# Refining a nanobody against an Alistipes DUF1573 domain-containing protein

Target, a DUF1573 domain-containing protein from Alistipes: MAAKTTRMIRTILLIAASCLAWLGAGAQQYEGAHLKFESSFHNFGSVPRWGGDLVWEFEYTNDGSAPLVIVRAQTTCSCLKVSHSKRPLAPGETAVIRVVYEPHKNEPGTFSKVIQIYSNSVSGRELITVCGNSLDTE

Starting nanobody, numbered sequentially along its chain: QVQLVESGGGLVQAGDSLRLSCAASGRTFDSYQMGWFRQAPGKERERVASIRTTSGKTDYADSVKGRFTISRDNAKRTLYLQMNTLKPEDTAVYYCAARSFDDSDYWGQGTQVTVSS

A model of the two together, with the target as the first chain:
């Protein structure tokens, strides 16, 4: 009677501890640094080709467990200028990558420009994209 | 040379309002985030409010939500903190700060705010 009750209490406590460990493991999604964009895509909409530069900042979070470092941002178009911090971003902290698109350096019409973001993220290289429709106006 | 200069602090009574200003010069206004911090005697410096320079997205410490408003005027290169319904626990030195893509954080010298009961 008493031994069976004690064993049942120990079993309940072990199950509860196991559930807490499971919840903790489930809450910690990544070992190492992990780059998570709030959104990896931005549409400028219809914009005048000669109306000046377009600026957007892509918000990101380090939802990993180690400091995140952006190493470089790579583009294939001189129409893009990208700014990013090289400062290690602590777990749970946020920052931005600033993208400047220069419509006058491209043909009018729809555009879609991909930027490659290299970091120490466990997910490897990430892609962000700006798009829109450049009108041949001022 | 990068410089942040705070002004607008002073001695006020509980329930009063104050507006702090931070004049930015040089590369500090090319920062991606600016904010107000405060340090009370014997306490660590804490973030009060922050603003993203491009999106205008704001964030506030829980202790000031609904009472304080951060804003900035790009033309004047000035950051503001409107402090309403001041309490004695708001007594501190208030600092303007900026975070730049050149991996530097920039700080002003601070302005004293004292709220008497």

All structures and binding outcomes described here were computed, and none was measured in an assay.

## CDR2 and the target strand around Trp56

The first candidate made the replacement Thr54Phe in the binder's CDR2, where threonine had hydrogen-bonded to target Glu57 and rested against it. The status of Thr54Phe was improved predicted affinity over the starting nanobody. The ring lay across target Val55, Trp56 and Glu57, probably burying more of the strand than threonine could. Binder Arg52 gained a hydrogen bond to the backbone of target Thr94, and binder Lys57 a salt bridge to target Glu59, while binder Asp30 lost its bridge to target Arg98. This became the working design.

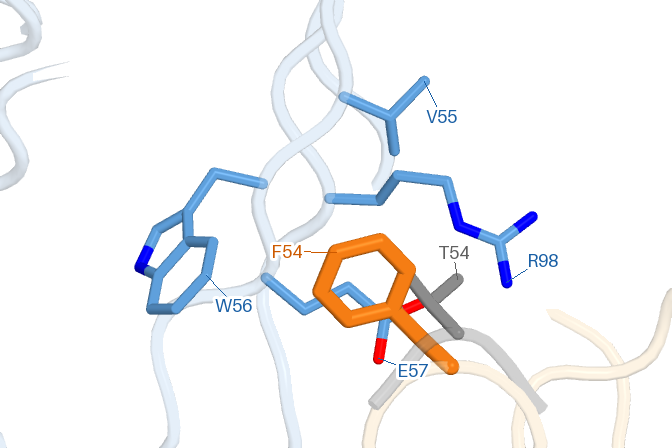
Thr54Phe, with the old side chain in gray, the new one in orange, and target Val55, Trp56, Glu57 and Arg98 in blue. Throughout, dashed lines are the polar contacts of just the one model drawn; a bond that most other predictions lack is treated as absent in the text.

## CDR1, CDR3 and the target loop around Lys86

The next candidate combined Ser31Arg in CDR1 with Asp103Glu in CDR3. Ser31 had only grazed target Arg98, whereas Asp103 had hydrogen-bonded to target Ser85 and the backbone of Lys86 and Arg87. Due to this pair, the predicted interaction was severely undermined. No reliable binding pose emerged. The longer glutamate may have spoiled a close fit to the loop, or Arg31 may have been repelled by target Arg98, but neither replacement was tried alone.

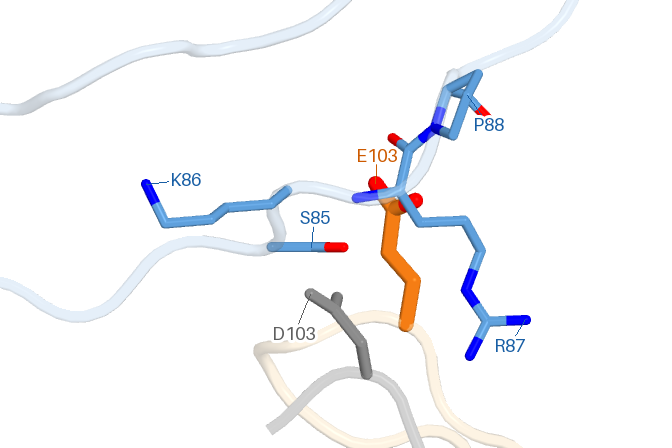
Asp103Glu, overlaid on the earlier design's pose beside target Ser85, Lys86, Arg87 and Pro88.

## The binder side chains around target Val96

Arg52His changed a CDR2 arginine that had formed a salt bridge with target Glu59, hydrogen-bonded to the side chain and backbone of Thr94, and leaned on Val96. In the Arg52His variant, the modelled interaction with the target was weakened. Histidine kept only a hydrogen bond to target Thr94, although binder Tyr32 gained contact with target Ser85. The shorter, mostly neutral side chain probably could not span arginine's partners.

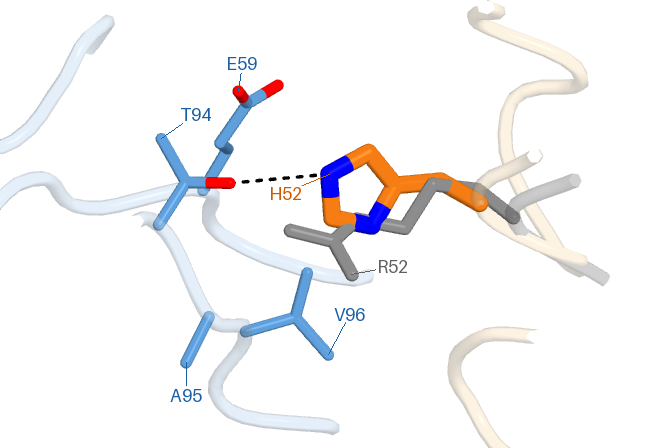
Arg52His beside target Glu59, Thr94, Ala95 and Val96.

Arg52His was then paired with Arg99Thr in CDR3. While Arg52 had linked target Glu59, Thr94 and Val96, Arg99 had lain against target Arg87, bringing like charges together. The pair's status was diminished predicted affinity versus the working design. His52 merely brushed target Thr94 and Val96, and Thr99 scarcely reached Arg87. Binder Asp103 gained a salt bridge to target Arg87 but stopped resting on Lys86. Any relief of repulsion apparently failed to offset the loss of Arg52.

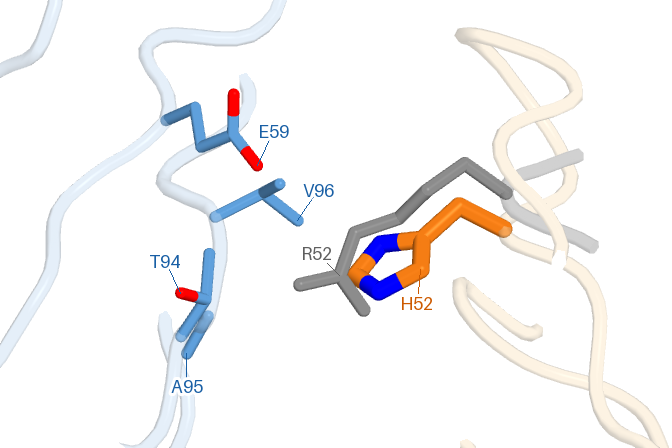
Arg52His in the paired candidate, with target Glu59, Thr94, Ala95 and Val96.

Phe101Tyr added a hydroxyl to a CDR3 ring that had nestled among target Ser83, His84, Val96 and Arg98. Due to Phe101Tyr, the computed interaction was greatly undermined. Tyrosine hydrogen-bonded to target Glu57 and lay against Glu57 and Arg98, giving up Ser83, His84 and Val96. Binder Asp103 also lost its packing against target Lys86. Accommodating the hydroxyl probably drew the ring out of its seat, at a cost the new hydrogen bond did not repay.

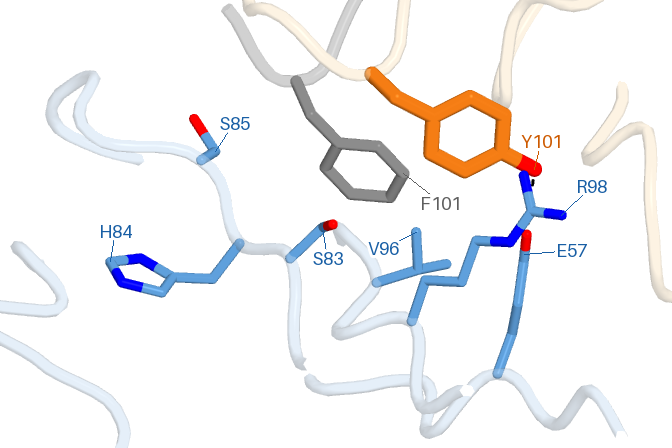
Phe101Tyr among target Glu57, Ser83, His84, Val96 and Arg98.

Arg52Ile put a branched hydrocarbon where arginine had engaged target Glu59, Thr94 and Val96. In this variant, the predicted interaction was weakened. Isoleucine touched only Val96, while binder Ser55 picked up a hydrogen bond to target Glu59. Histidine had kept a polar contact and isoleucine a nonpolar one, suggesting that arginine's value lay in supplying both.

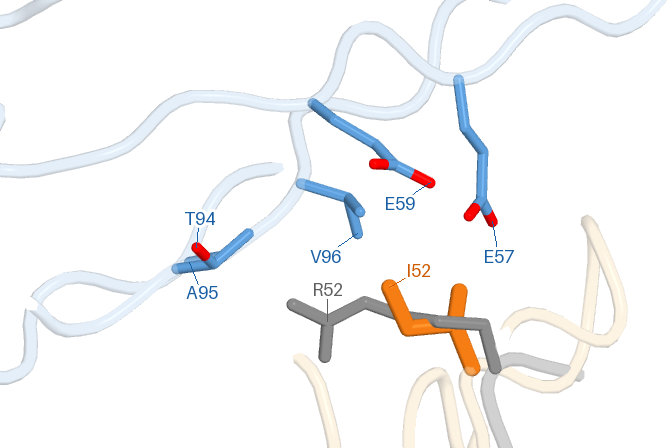
Arg52Ile beside target Glu57, Glu59, Thr94 and Val96.

## CDR3 and CDR1, from target Arg87 to Arg98

Arg99Glu and Phe101Asn came together in CDR3. Arg99 had sat against target Arg87, and Phe101 against Ser83, His84, Val96 and Arg98. Predicted affinity was sharply diminished versus the working design. Both new side chains made only glancing contact, and Glu99 formed no salt bridge with target Arg87. Binder Tyr32 and Thr53 gained hydrogen bonds to target His84 and Arg98, respectively. Losing the ring's packing was a plausible cause, though the two effects could not be separated.

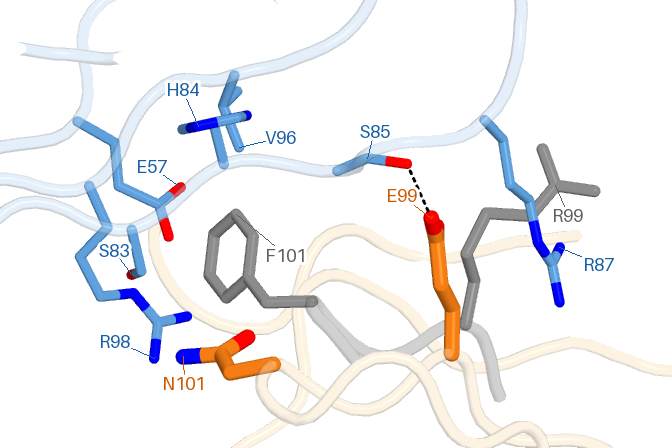
Phe101Asn and Arg99Glu, with target Ser83, His84, Ser85, Arg87, Val96 and Arg98.

Asp105Ser removed a CDR3 carboxylate that had formed a salt bridge with target Arg87. Due to this replacement, the modelled interaction was badly undermined. The nanobody could no longer be placed on the target with confidence. The acid probably anchored Arg87, and may also have offset the nearby positive charge of binder Arg99.

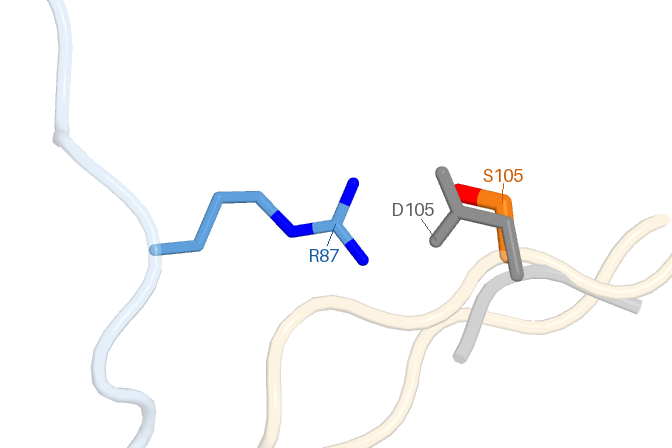
Asp105Ser, overlaid on the earlier design's pose beside target Arg87.

Tyr32Arg replaced a CDR1 ring that had rested on target Val96. In the Tyr32Arg variant, the predicted interaction was much weakened. There was no dependable pose to explain the result, but a flexible, charged side chain would be expected to suit valine poorly, especially with target Arg98 nearby.

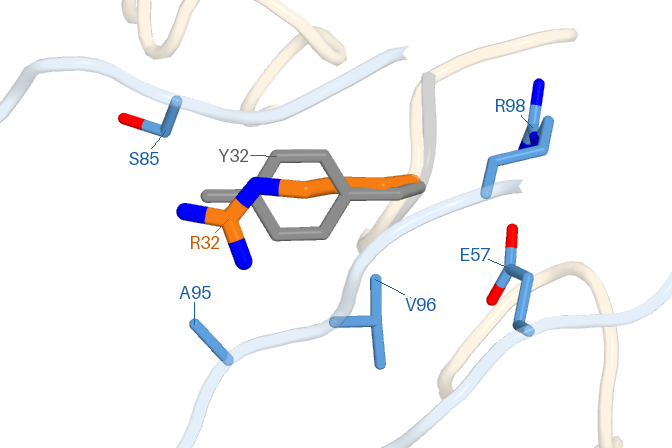
Tyr32Arg, overlaid on the earlier design's pose near target Glu57, Ser85, Val96 and Arg98.

Arg99Ser shortened the CDR3 side chain that had pressed against target Arg87. Its status was improved predicted affinity over the working design. Serine made no consistent contact with the target, and binder Asp103 lost its packing against target Lys86. The gain therefore probably came from removing repulsion between the arginines, a benefit that accompanying replacements may have masked in the Thr99 and Glu99 candidates. Arg99Ser joined Thr54Phe in the working design.

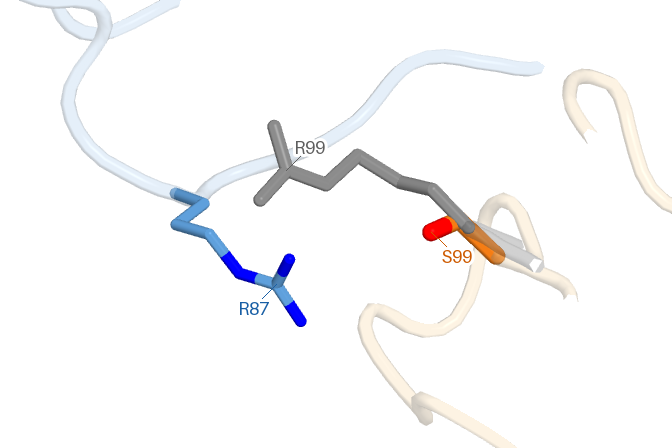
Arg99Ser beside target Arg87.

## Packing across the target's strands

Arg52Leu was combined with Phe101Tyr. In the updated working design, Arg52 had hydrogen-bonded to target Thr94, and Phe101 had still contacted Ser83, His84, Val96 and Arg98. Due to these replacements, the computed interaction was strongly undermined. The pose shifted, with Leu52 against target Glu59 and Val96, and Tyr101 hydrogen-bonded to target Glu57 and Arg98. As in the single replacements at these positions, the lost contacts probably mattered more than the new ones.

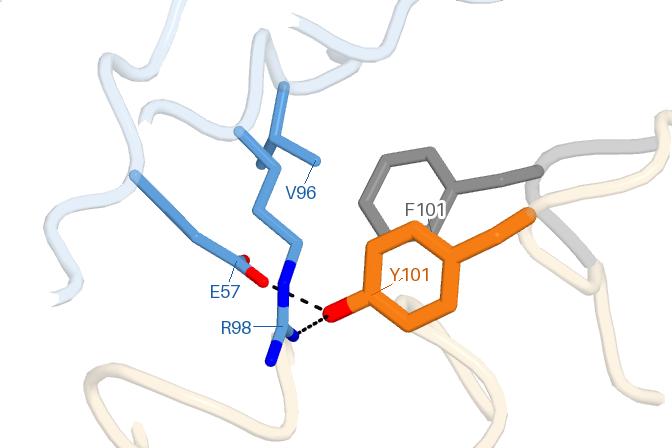
Phe101Tyr, with the old binder overlaid on the new pose near target Glu57, Val96 and Arg98.

Tyr32Phe and Phe54Tyr removed a hydroxyl from one binder ring and added one to another. Tyr32 had touched target Val96, and Phe54 had covered Val55, Trp56 and Glu57. In this variant, the predicted interaction was greatly weakened. Phe32 still met Val96, while Tyr54 hydrogen-bonded to the Val55 backbone but lost Trp56. Binder Arg52 traded its bond to the target Thr94 backbone for a salt bridge with Glu59. Losing Trp56 may have contributed, but these modest changes did not fully explain so large a drop.

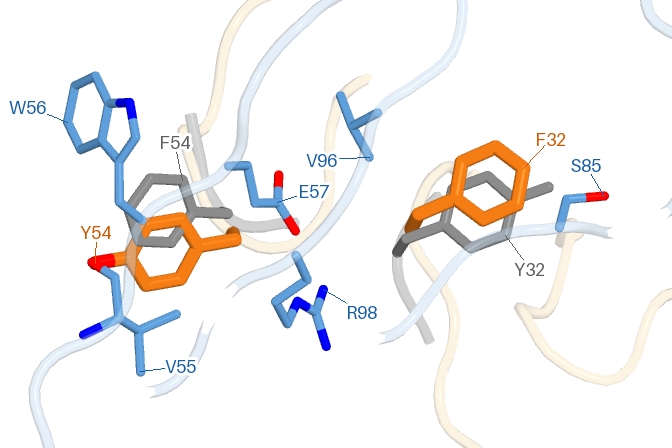
Phe54Tyr and Tyr32Phe, with target Val55, Trp56, Glu57 and Val96.

## Target Glu38, Glu59 and Arg98

Ser31Ile in CDR1 came with Lys57Arg in CDR2. Ser31 had skimmed target Arg98, and Lys57 had formed a salt bridge with target Glu59. Predicted affinity improved over the working design. In a shifted pose, the backbones of binder Ile31 and Phe29 hydrogen-bonded to target Arg98. Binder Arg57 bridged to target Glu38 and Glu59, and binder Arg52 regained Glu59. Either a better-seated CDR1 or the added charge pairing could have helped, and both replacements were carried forward.

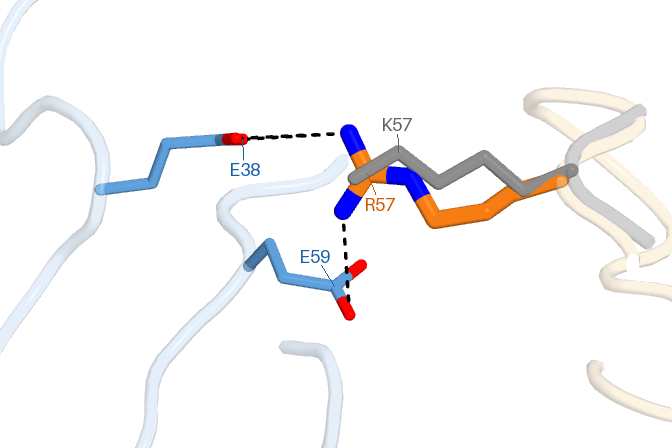
Lys57Arg beside target Glu38 and Glu59.

Arg57Lys restored lysine where arginine had paired with target Glu38 and Glu59. This reversal left the modelled interaction essentially undisturbed. The pose moved and lysine reached both glutamates, although binder Arg52 lost its salt bridge. Either base therefore seemed adequate, pointing to Ser31Ile as the likelier source of the preceding gain. The working design kept Arg57.

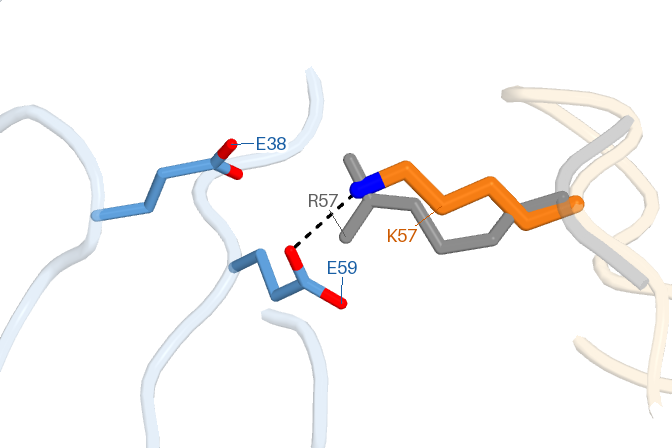
Arg57Lys beside target Glu38 and Glu59.

Phe101Leu put an aliphatic side chain where the CDR3 ring had met target Ser83, His84, Val96 and Arg98. In the Phe101Leu variant, the predicted interaction was roughly preserved. The pose shifted, and leucine kept all those partners except Val96. Unlike tyrosine and asparagine, it stayed against Ser83 and His84, suggesting that a nonpolar fit mattered more than aromaticity. The working design kept Phe101.

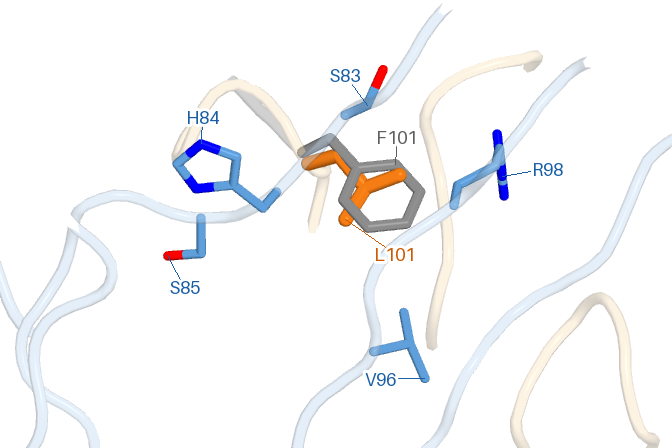
Phe101Leu, with the old binder overlaid on the new pose near target Ser83, His84, Val96 and Arg98.

## The whole interface

The best design carried Ser31Ile, Thr54Phe, Lys57Arg and Arg99Ser. It was predicted to bind far better than the starting nanobody, through a confidently modelled interface.

Final sequence: QVQLVESGGGLVQAGDSLRLSCAASGRTFDIYQMGWFRQAPGKERERVASIRTFSGRTDYADSVKGRFTISRDNAKRTLYLQMNTLKPEDTAVYYCAASSFDDSDYWGQGTQVTVSS

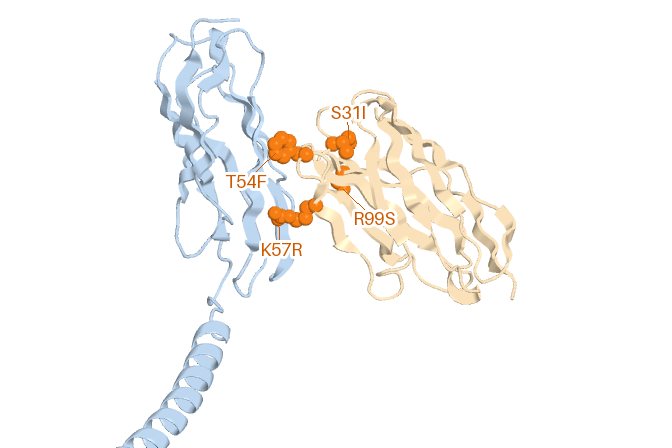
The final complex, with the target in pale blue, the binder in pale orange, and side chains that differ from the start as orange spheres.

Across the target's strands, the predictions favored phenylalanine at binder position 54, covering target Val55 to Glu57, and phenylalanine or leucine at 101, against target Ser83, His84 and Arg98. They also favored keeping binder Tyr32 on target Val96, and using Ile31 where the CDR1 backbone met target Arg98.

Around this packing, they favored binder Arg52, reaching target Thr94, Val96 and Glu59, and either arginine or lysine at 57, facing target Glu38 and Glu59. The target's basic loop around Arg87 was best served by binder Asp103 and Asp105, with a small, neutral serine at 99. The predictions argued against positive charge at binder positions 32 and 99, shorter side chains at 52, polar groups at 101 and loss of the acid at 105. They also disfavored Ser31Arg with Asp103Glu, and Tyr32Phe with Phe54Tyr, though these were judged only as pairs.